Q: The target is bacterial large ribosomal subunit protein uL10.

Target sequence: MAKTRKQKEALVKDLSERLGKMKAAVLVNYRGISVPQIQELRKKLKEKDADFAIAKNRLFKIALKEKQLECPEEIFKGPLAISFGYKDEVAPSKIIKDFSKENELPEILGGFFEGKYVEKDVIEELAKLPSHEELLARFVYVINAPVSGFVNVLRGNMTGLINALNQIKEGK

Starting minibinder: DEEDEELKEKVEILLKEMDELIEKQKKGGKKISPAFEIMVTIFKRAIKELAEINPAAALKPAKELYNLIKQ

In silico complex, binder last:
């Protein structure tokens, strides 16, 4: 059943509020995803203070315009969903990428980071990063080491993070 | 207490210098991967949060990130 003007206005308002609160977003084509799969994805996202919104492309366009966010028109060629991350910038990217690997759906189209559109390949690179909590844990781990062979294990954790970031830098 | 504040300031200076270094590299014509910039931003946030709790622990990660950006 088609939504009324008041229902559409309420949806746009809700989307605009999410866009204002988010730290990051992932844009996906959800064609072919089943209702049970959407519910599973929503549960995984909720565990990381993220969510998943489905709406008609026109409603997304209105909400994005209200927040002065731009993305390529090709994003709107298919059925669009947006996952919003409110606490952890990489959580939507990681969860959606992992889900897509396992189920072949949804298709990642791109995203937003710090109010700017980012391409699909950037979202896929972000999915490789450790979570915010894991980053903090790895950084803190260094200070607890005595001066001994024990330090090599702790140094390895920091070296691993720096090597991963360096690989991304060089793959540009 | 006072030593912690000094260390926290050193970390904050390094974080600010990272922003300046990236901007300088961009003005010099260097193409910097958007993914790398975003990851630097994420690492900086984690380092800054760590510095609020334990400034001494944040100094080494800050120095290593700075050196990676510089190379």
């Amino acid at each position: 059943m088609a939504k009324t003007r008041k229902q559409k206005e309420a949806l746009v308002k809700d989307l605009s509020e999410r866009l204002g609160k988010m730290k990051a977003a992932v844009l996906v084509n959800y064609r072919g995803i089943s209702v049970p799969q959407i519910q599973e994805l929503r549960k995984k996202l909720k565990e990381k203070d993220a969510d998943f919104a489905i709406a008609k492309n026109r409603l997304f366009k209105i909400a994005l315009k209200e927040k002065q966010l731009e993305c390529p028109e090709e994003i709107f060629k298919g059925p669009l969903a947006i996952s919003f991350g409110y606490k952890d910038e990489v959580a939507p990217s990681k969860i959606i990428k992992d889900f897509s690997k396992e189920n072949e759906l949804p298709e990642i189209l791109g995203g937003f980071f710090e109010g700017k559109y980012v391409e699909k390949d950037v979202i896929e690179e972000l999915a490789k990063l450790p979570s915010h909590e894991e980053l903090l844990a790895r950084f803190v781990y260094v200070i607890n080491a005595p001066v001994s062979g024990f330090v090599n294990v702790l140094r390895g954790n920091m070296t691993g993070l720096i090597n991963a970031l360096n690989q991304i830098k060089e793959g540009k | 207490d006072e030593e912690d504040e000094e260390l926290k300031e050193k970390v904050e200076i390094l974080l600010k210098e990272m922003d300046e270094l990236i901007e300088k590299q961009k003005k010099g014509g260097k193409k910097i991967s958007p993914a790398f910039e975003i990851m630097v931003t994420i690492f900086k946030r984690a380092i800054k949060e760590l510095a609020e709790i334990n400034p001494a622990a944040a100094l080494k990660p800050a120095k290593e990130l700075y050196n990676l950006i510089k190379q």

All structures and binding changes here are computed predictions, not laboratory measurements.

What happens when the binder receives M39I in helix 2 and E64Q in helix 3?

A: The pair is predicted to bind worse. Neither version has a reliable placement on the target, so contacts cannot explain the loss. The starting design remains the current lead.

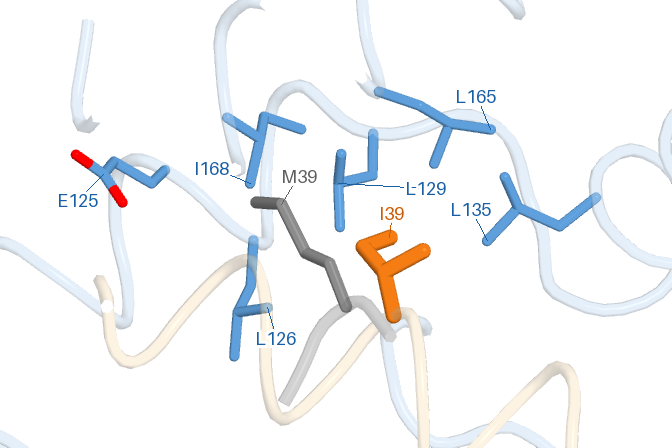
M39I with target E125, L126, L129, L135, L165 and I168, showing the old side chain in gray, the new one in orange and target residues in blue. In every panel, a dashed line is a polar contact in that particular model; the text goes by what most predictions agree on, which may be fewer bonds.

Q: What about K30Q in a loop, with I38M in helix 2?

A: Predicted binding is about the same. The binder still has no well-defined position on the target, and neither substitution is kept.

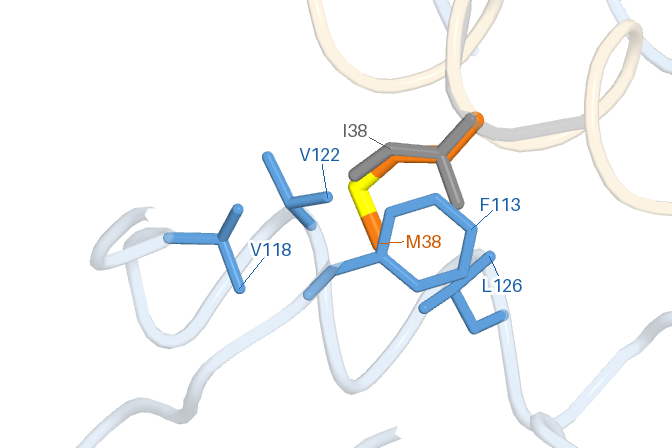
I38M with target F113, V118, V122 and L126, with the two binders superimposed.

Q: And L50A, in helix 2?

A: That gives a large predicted gain and becomes the current lead. The binder now docks in a defined way, with A50 against target F139 and V140. A likely reading is that leucine is too bulky here, whereas alanine's single methyl group lets the helix settle onto this hydrophobic surface.

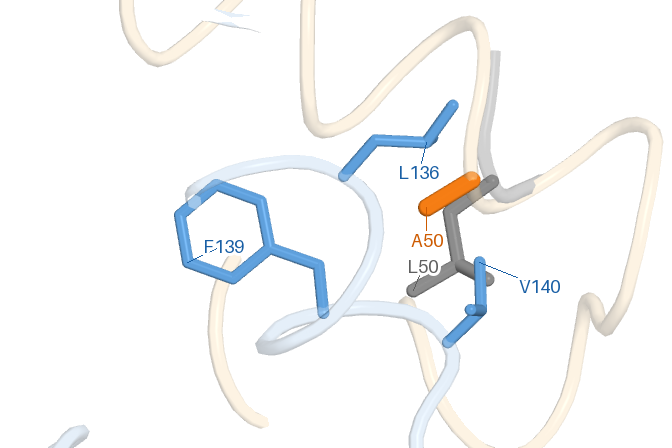
L50A with target L136, F139 and V140.

Q: How does M39I fare by itself on this new lead?

A: The prediction hardly moves, so M39 stays. Methionine touches target E125, L126, L129, L165 and I168, and isoleucine keeps all but E125. Elsewhere, binder R45 exchanges its contacts with target K23 and K87 for a salt bridge to E114. The mostly nonpolar patch around position 39 seems to accept either side chain.

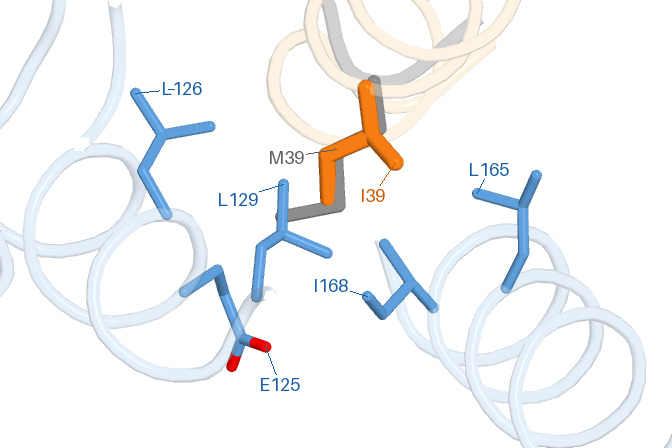
M39I among target E125, L126, L129, L165 and I168.

Q: The next trial combines F43M in helix 2 with L68V in helix 3. What follows?

A: A large predicted loss. Binder F43 lies against target L129, L135, F139, L161 and L165, while methionine reaches only the last two. Position 68 shifts from target L165 and N166 to I162, and binder I53 and N54 lose their hold on target L136 and V140. A broad aromatic ring may bridge that hydrophobic cluster better than a flexible chain, but this trial alone cannot divide the blame.

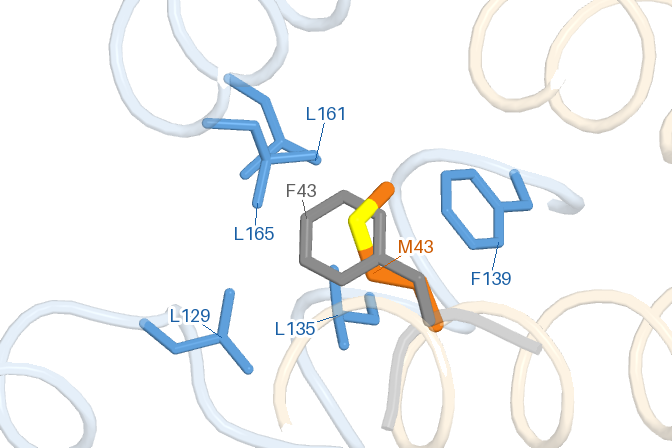
F43M among target L129, L135, F139, L161 and L165.

Q: What does L68V do alone?

A: It is predicted to bind worse, though less severely than the pair, suggesting that F43M adds its own cost. Valine keeps the contacts with target L165 and N166 and adds I162. However, binder N54, in the loop after helix 2, loses both its packing and its hydrogen bond with target V140, which may outweigh the added contact.

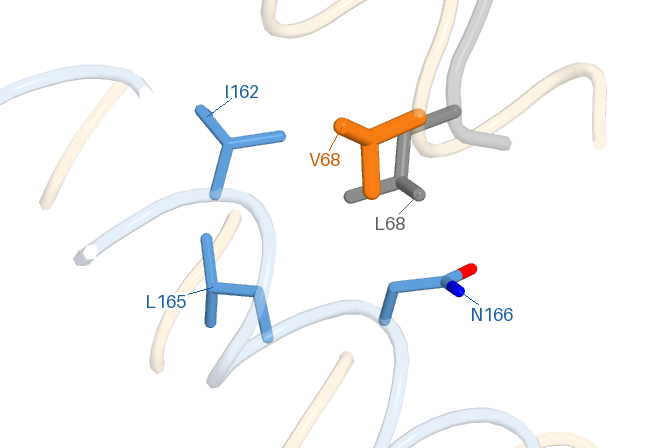
L68V with target I162, L165 and N166.

Q: And E64Q alone?

A: This is also a predicted loss. Binder E64 rests against target M158 and I162, whereas glutamine retains only I162, and binder N54 no longer packs against target V140. The glutamate has no salt bridge to the target to lose, so altered packing is a plausible explanation.

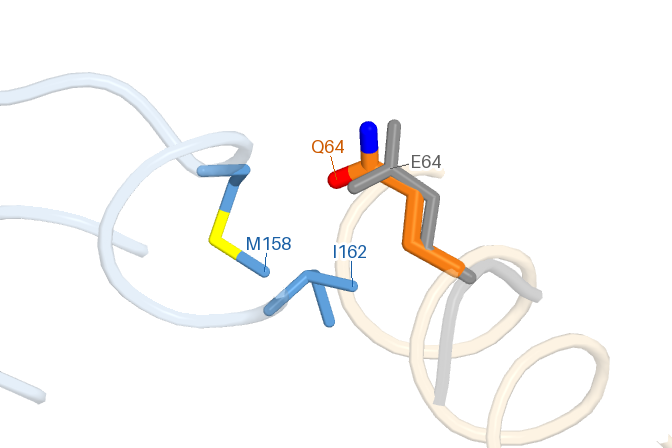
E64Q beside target M158 and I162.

Q: What if K60N accompanies L68V, both in helix 3?

A: Predicted binding is roughly level with the current lead, which stays. Neither lysine nor asparagine at position 60 touches the target consistently. V68 has no lasting contact either, while binder F43 loses target L161 and binder N54 loses its packing on target V140. The contacts do not explain why this costs so little.

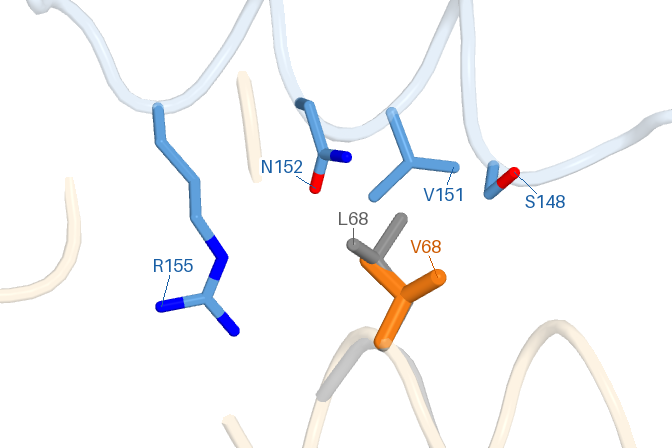
L68V with target S148, V151, N152 and R155, with the two binders superimposed.

Q: How about I69V, near the end of helix 3?

A: There is no appreciable predicted change, and it is not kept. Both residues hydrogen-bond to target K169 through their backbone, an interaction that need not depend on side-chain length. Binder S33 and Q71 pick up contacts with target K172 and K169, respectively, while binder N54 loses its packing on target V140.

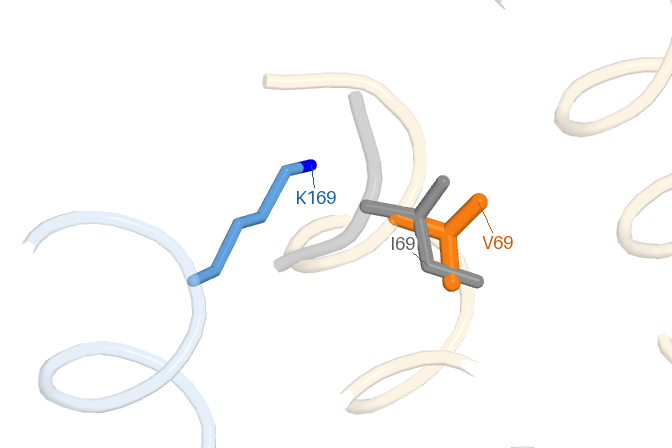
I69V beside target K169.

Q: Back in helix 2, what does A50I do?

A: It is predicted to bind far worse. Alanine fits against target F139 and V140, but with isoleucine the binder can no longer be placed reliably. Leucine behaves similarly in the starting design, so this site appears to have room for only a small side chain, however hydrophobic its surroundings.

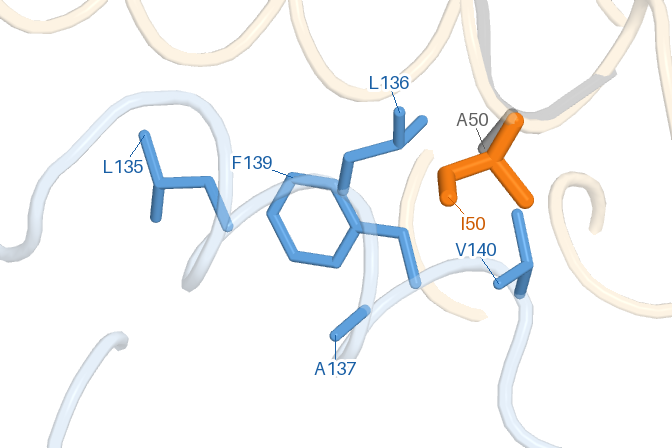
A50I with target L135, L136, A137, F139 and V140, with the two binders superimposed.

Q: And K30R, in the loop before helix 2?

A: The predicted loss is large. Lysine and arginine both put a positive charge near target K169, so that repulsion is not new. Farther away, binder N54 and A57 lose contact with target V140, although binder E49 gains target L136. Loosening at V140 may matter, but the local contacts do not reveal why arginine would cause it.

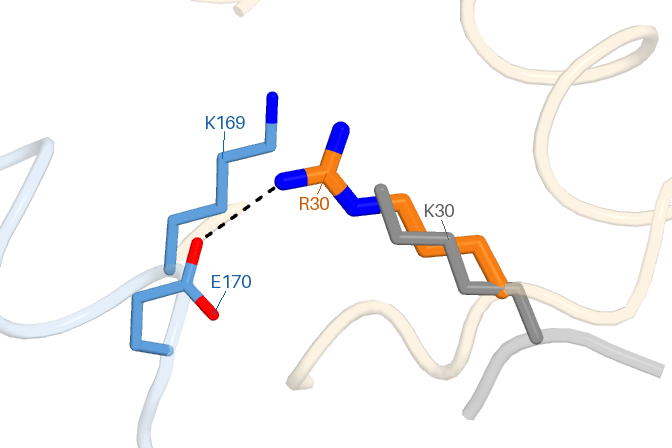
K30R near target K169 and E170.

Q: What comes of pairing P61N with L68V in helix 3?

A: The pair is predicted to bind better, and both join L50A in the current lead. Asparagine preserves proline's packing against target F139 and M158 and adds a hydrogen bond to the F139 backbone, something proline cannot donate. V68 touches target I162 and N166, while binder R45 loses its hydrogen bond to target H132. Since L68V alone is a predicted loss, P61N appears to drive the gain, possibly through its new hydrogen bond.

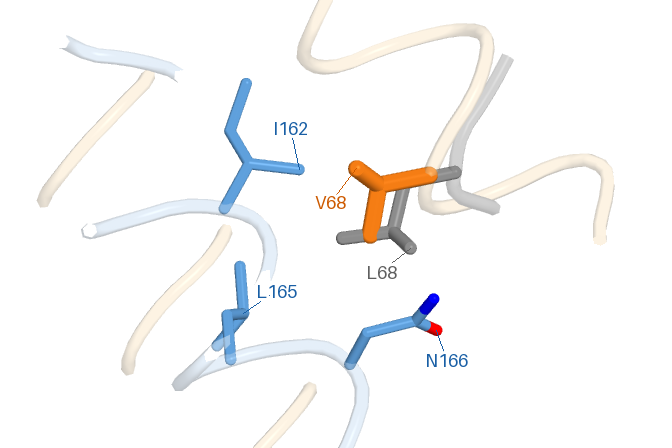
L68V alongside target I162, L165 and N166.

Q: What about E49H in helix 2 with L65W in helix 3?

A: Together they leave predicted binding essentially unchanged, and neither is kept. Histidine retains glutamate's hydrogen bond to target H132 and adds packing against H132 and L136. Tryptophan rests on target L165, which leucine only grazes. Meanwhile binder M39 loses target E125, L126 and I168, so the additions and losses may cancel.

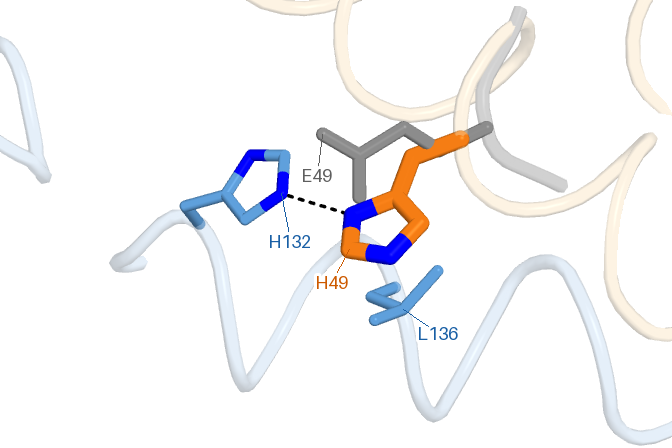
E49H beside target H132 and L136.

Q: And F43Y together with K60L?

A: That trial is neutral in the prediction, so the current lead stands. Tyrosine keeps phenylalanine's hydrophobic partners and adds a hydrogen bond to the backbone of target L161. Binder K60, which in this lead touches target V142, gives way to a leucine that merely brushes target V151. The preserved packing fits the idea that position 43 suits an aromatic ring.

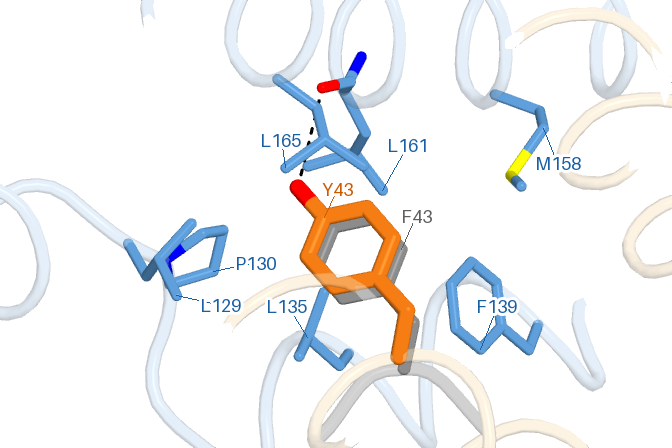
F43Y among target L129, P130, L135, F139, M158, L161 and L165.

Q: What does I38A do in helix 2?

A: It brings a predicted gain and is carried forward. Alanine still touches target F113 and L126, as isoleucine does. Binder T41 now packs against and hydrogen-bonds to target E114, and binder R45 regains its bond to target H132, though binder M39 loses target L126. The smaller side chain probably lets its polar neighbors approach their partners.

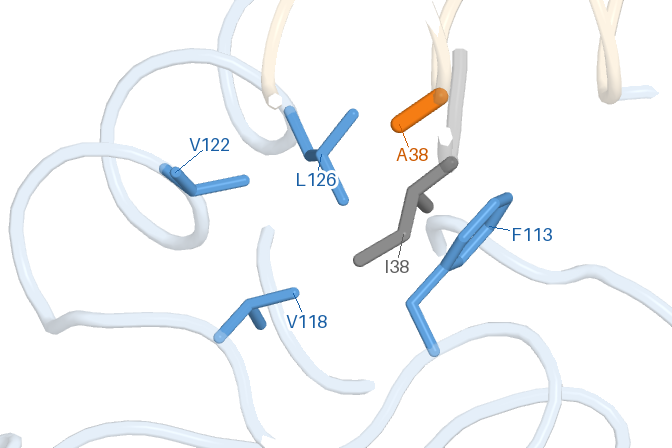
I38A with target F113, V118, V122 and L126.

Q: And L7R, in helix 1?

A: Predicted binding stays much the same, and L7 is retained. Neither side chain makes a persistent contact with the target. Binder N61 and V68 gain packing against target M158 and N166, respectively, without evident benefit.

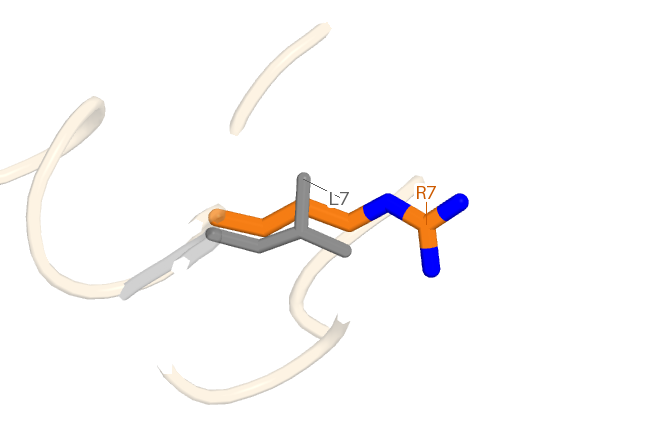
L7R with the two binders superimposed and no target residue close enough to draw.

Q: Which design comes out best overall?

A: The one carrying I38A, L50A, P61N and L68V. It is predicted to bind far better than the start, with a confidently modelled interface.

Final sequence: DEEDEELKEKVEILLKEMDELIEKQKKGGKKISPAFEAMVTIFKRAIKEAAEINPAAALKNAKELYNVIKQ

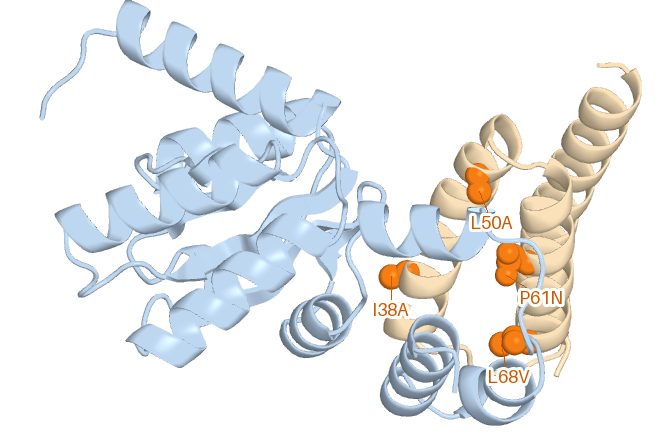
The final complex, with the target in pale blue, the binder in pale orange and side chains that differ from the start as orange spheres.

Q: What does this target want from a binder?

A: The predictions favor a closely seated helix 2 that mixes small and large nonpolar side chains. Alanine suits position 38, against target F113 and L126, and position 50, against target F139. Between them, an aromatic ring at 43 spans target L129, L135, F139 and L165, while 39 accepts methionine or isoleucine. Binder I42, A46, I47, I53 and A57 extend the packing.

Around that core, the predictions favor polar side chains with specific partners. Binder T41 bonds to target E114, binder R45 forms a salt bridge with target E89, and binder R45 and E49 both bond to target H132. Asparagines at 54 and 61 reach the target backbone at V140 and F139.

They disfavor bulk at 50, arginine at 30, glutamine at 64, valine at 68 on its own, and probably methionine at 43. Contact with target V140 looks worth preserving, since it weakens in several predicted losses, although it also does in some neutral trials.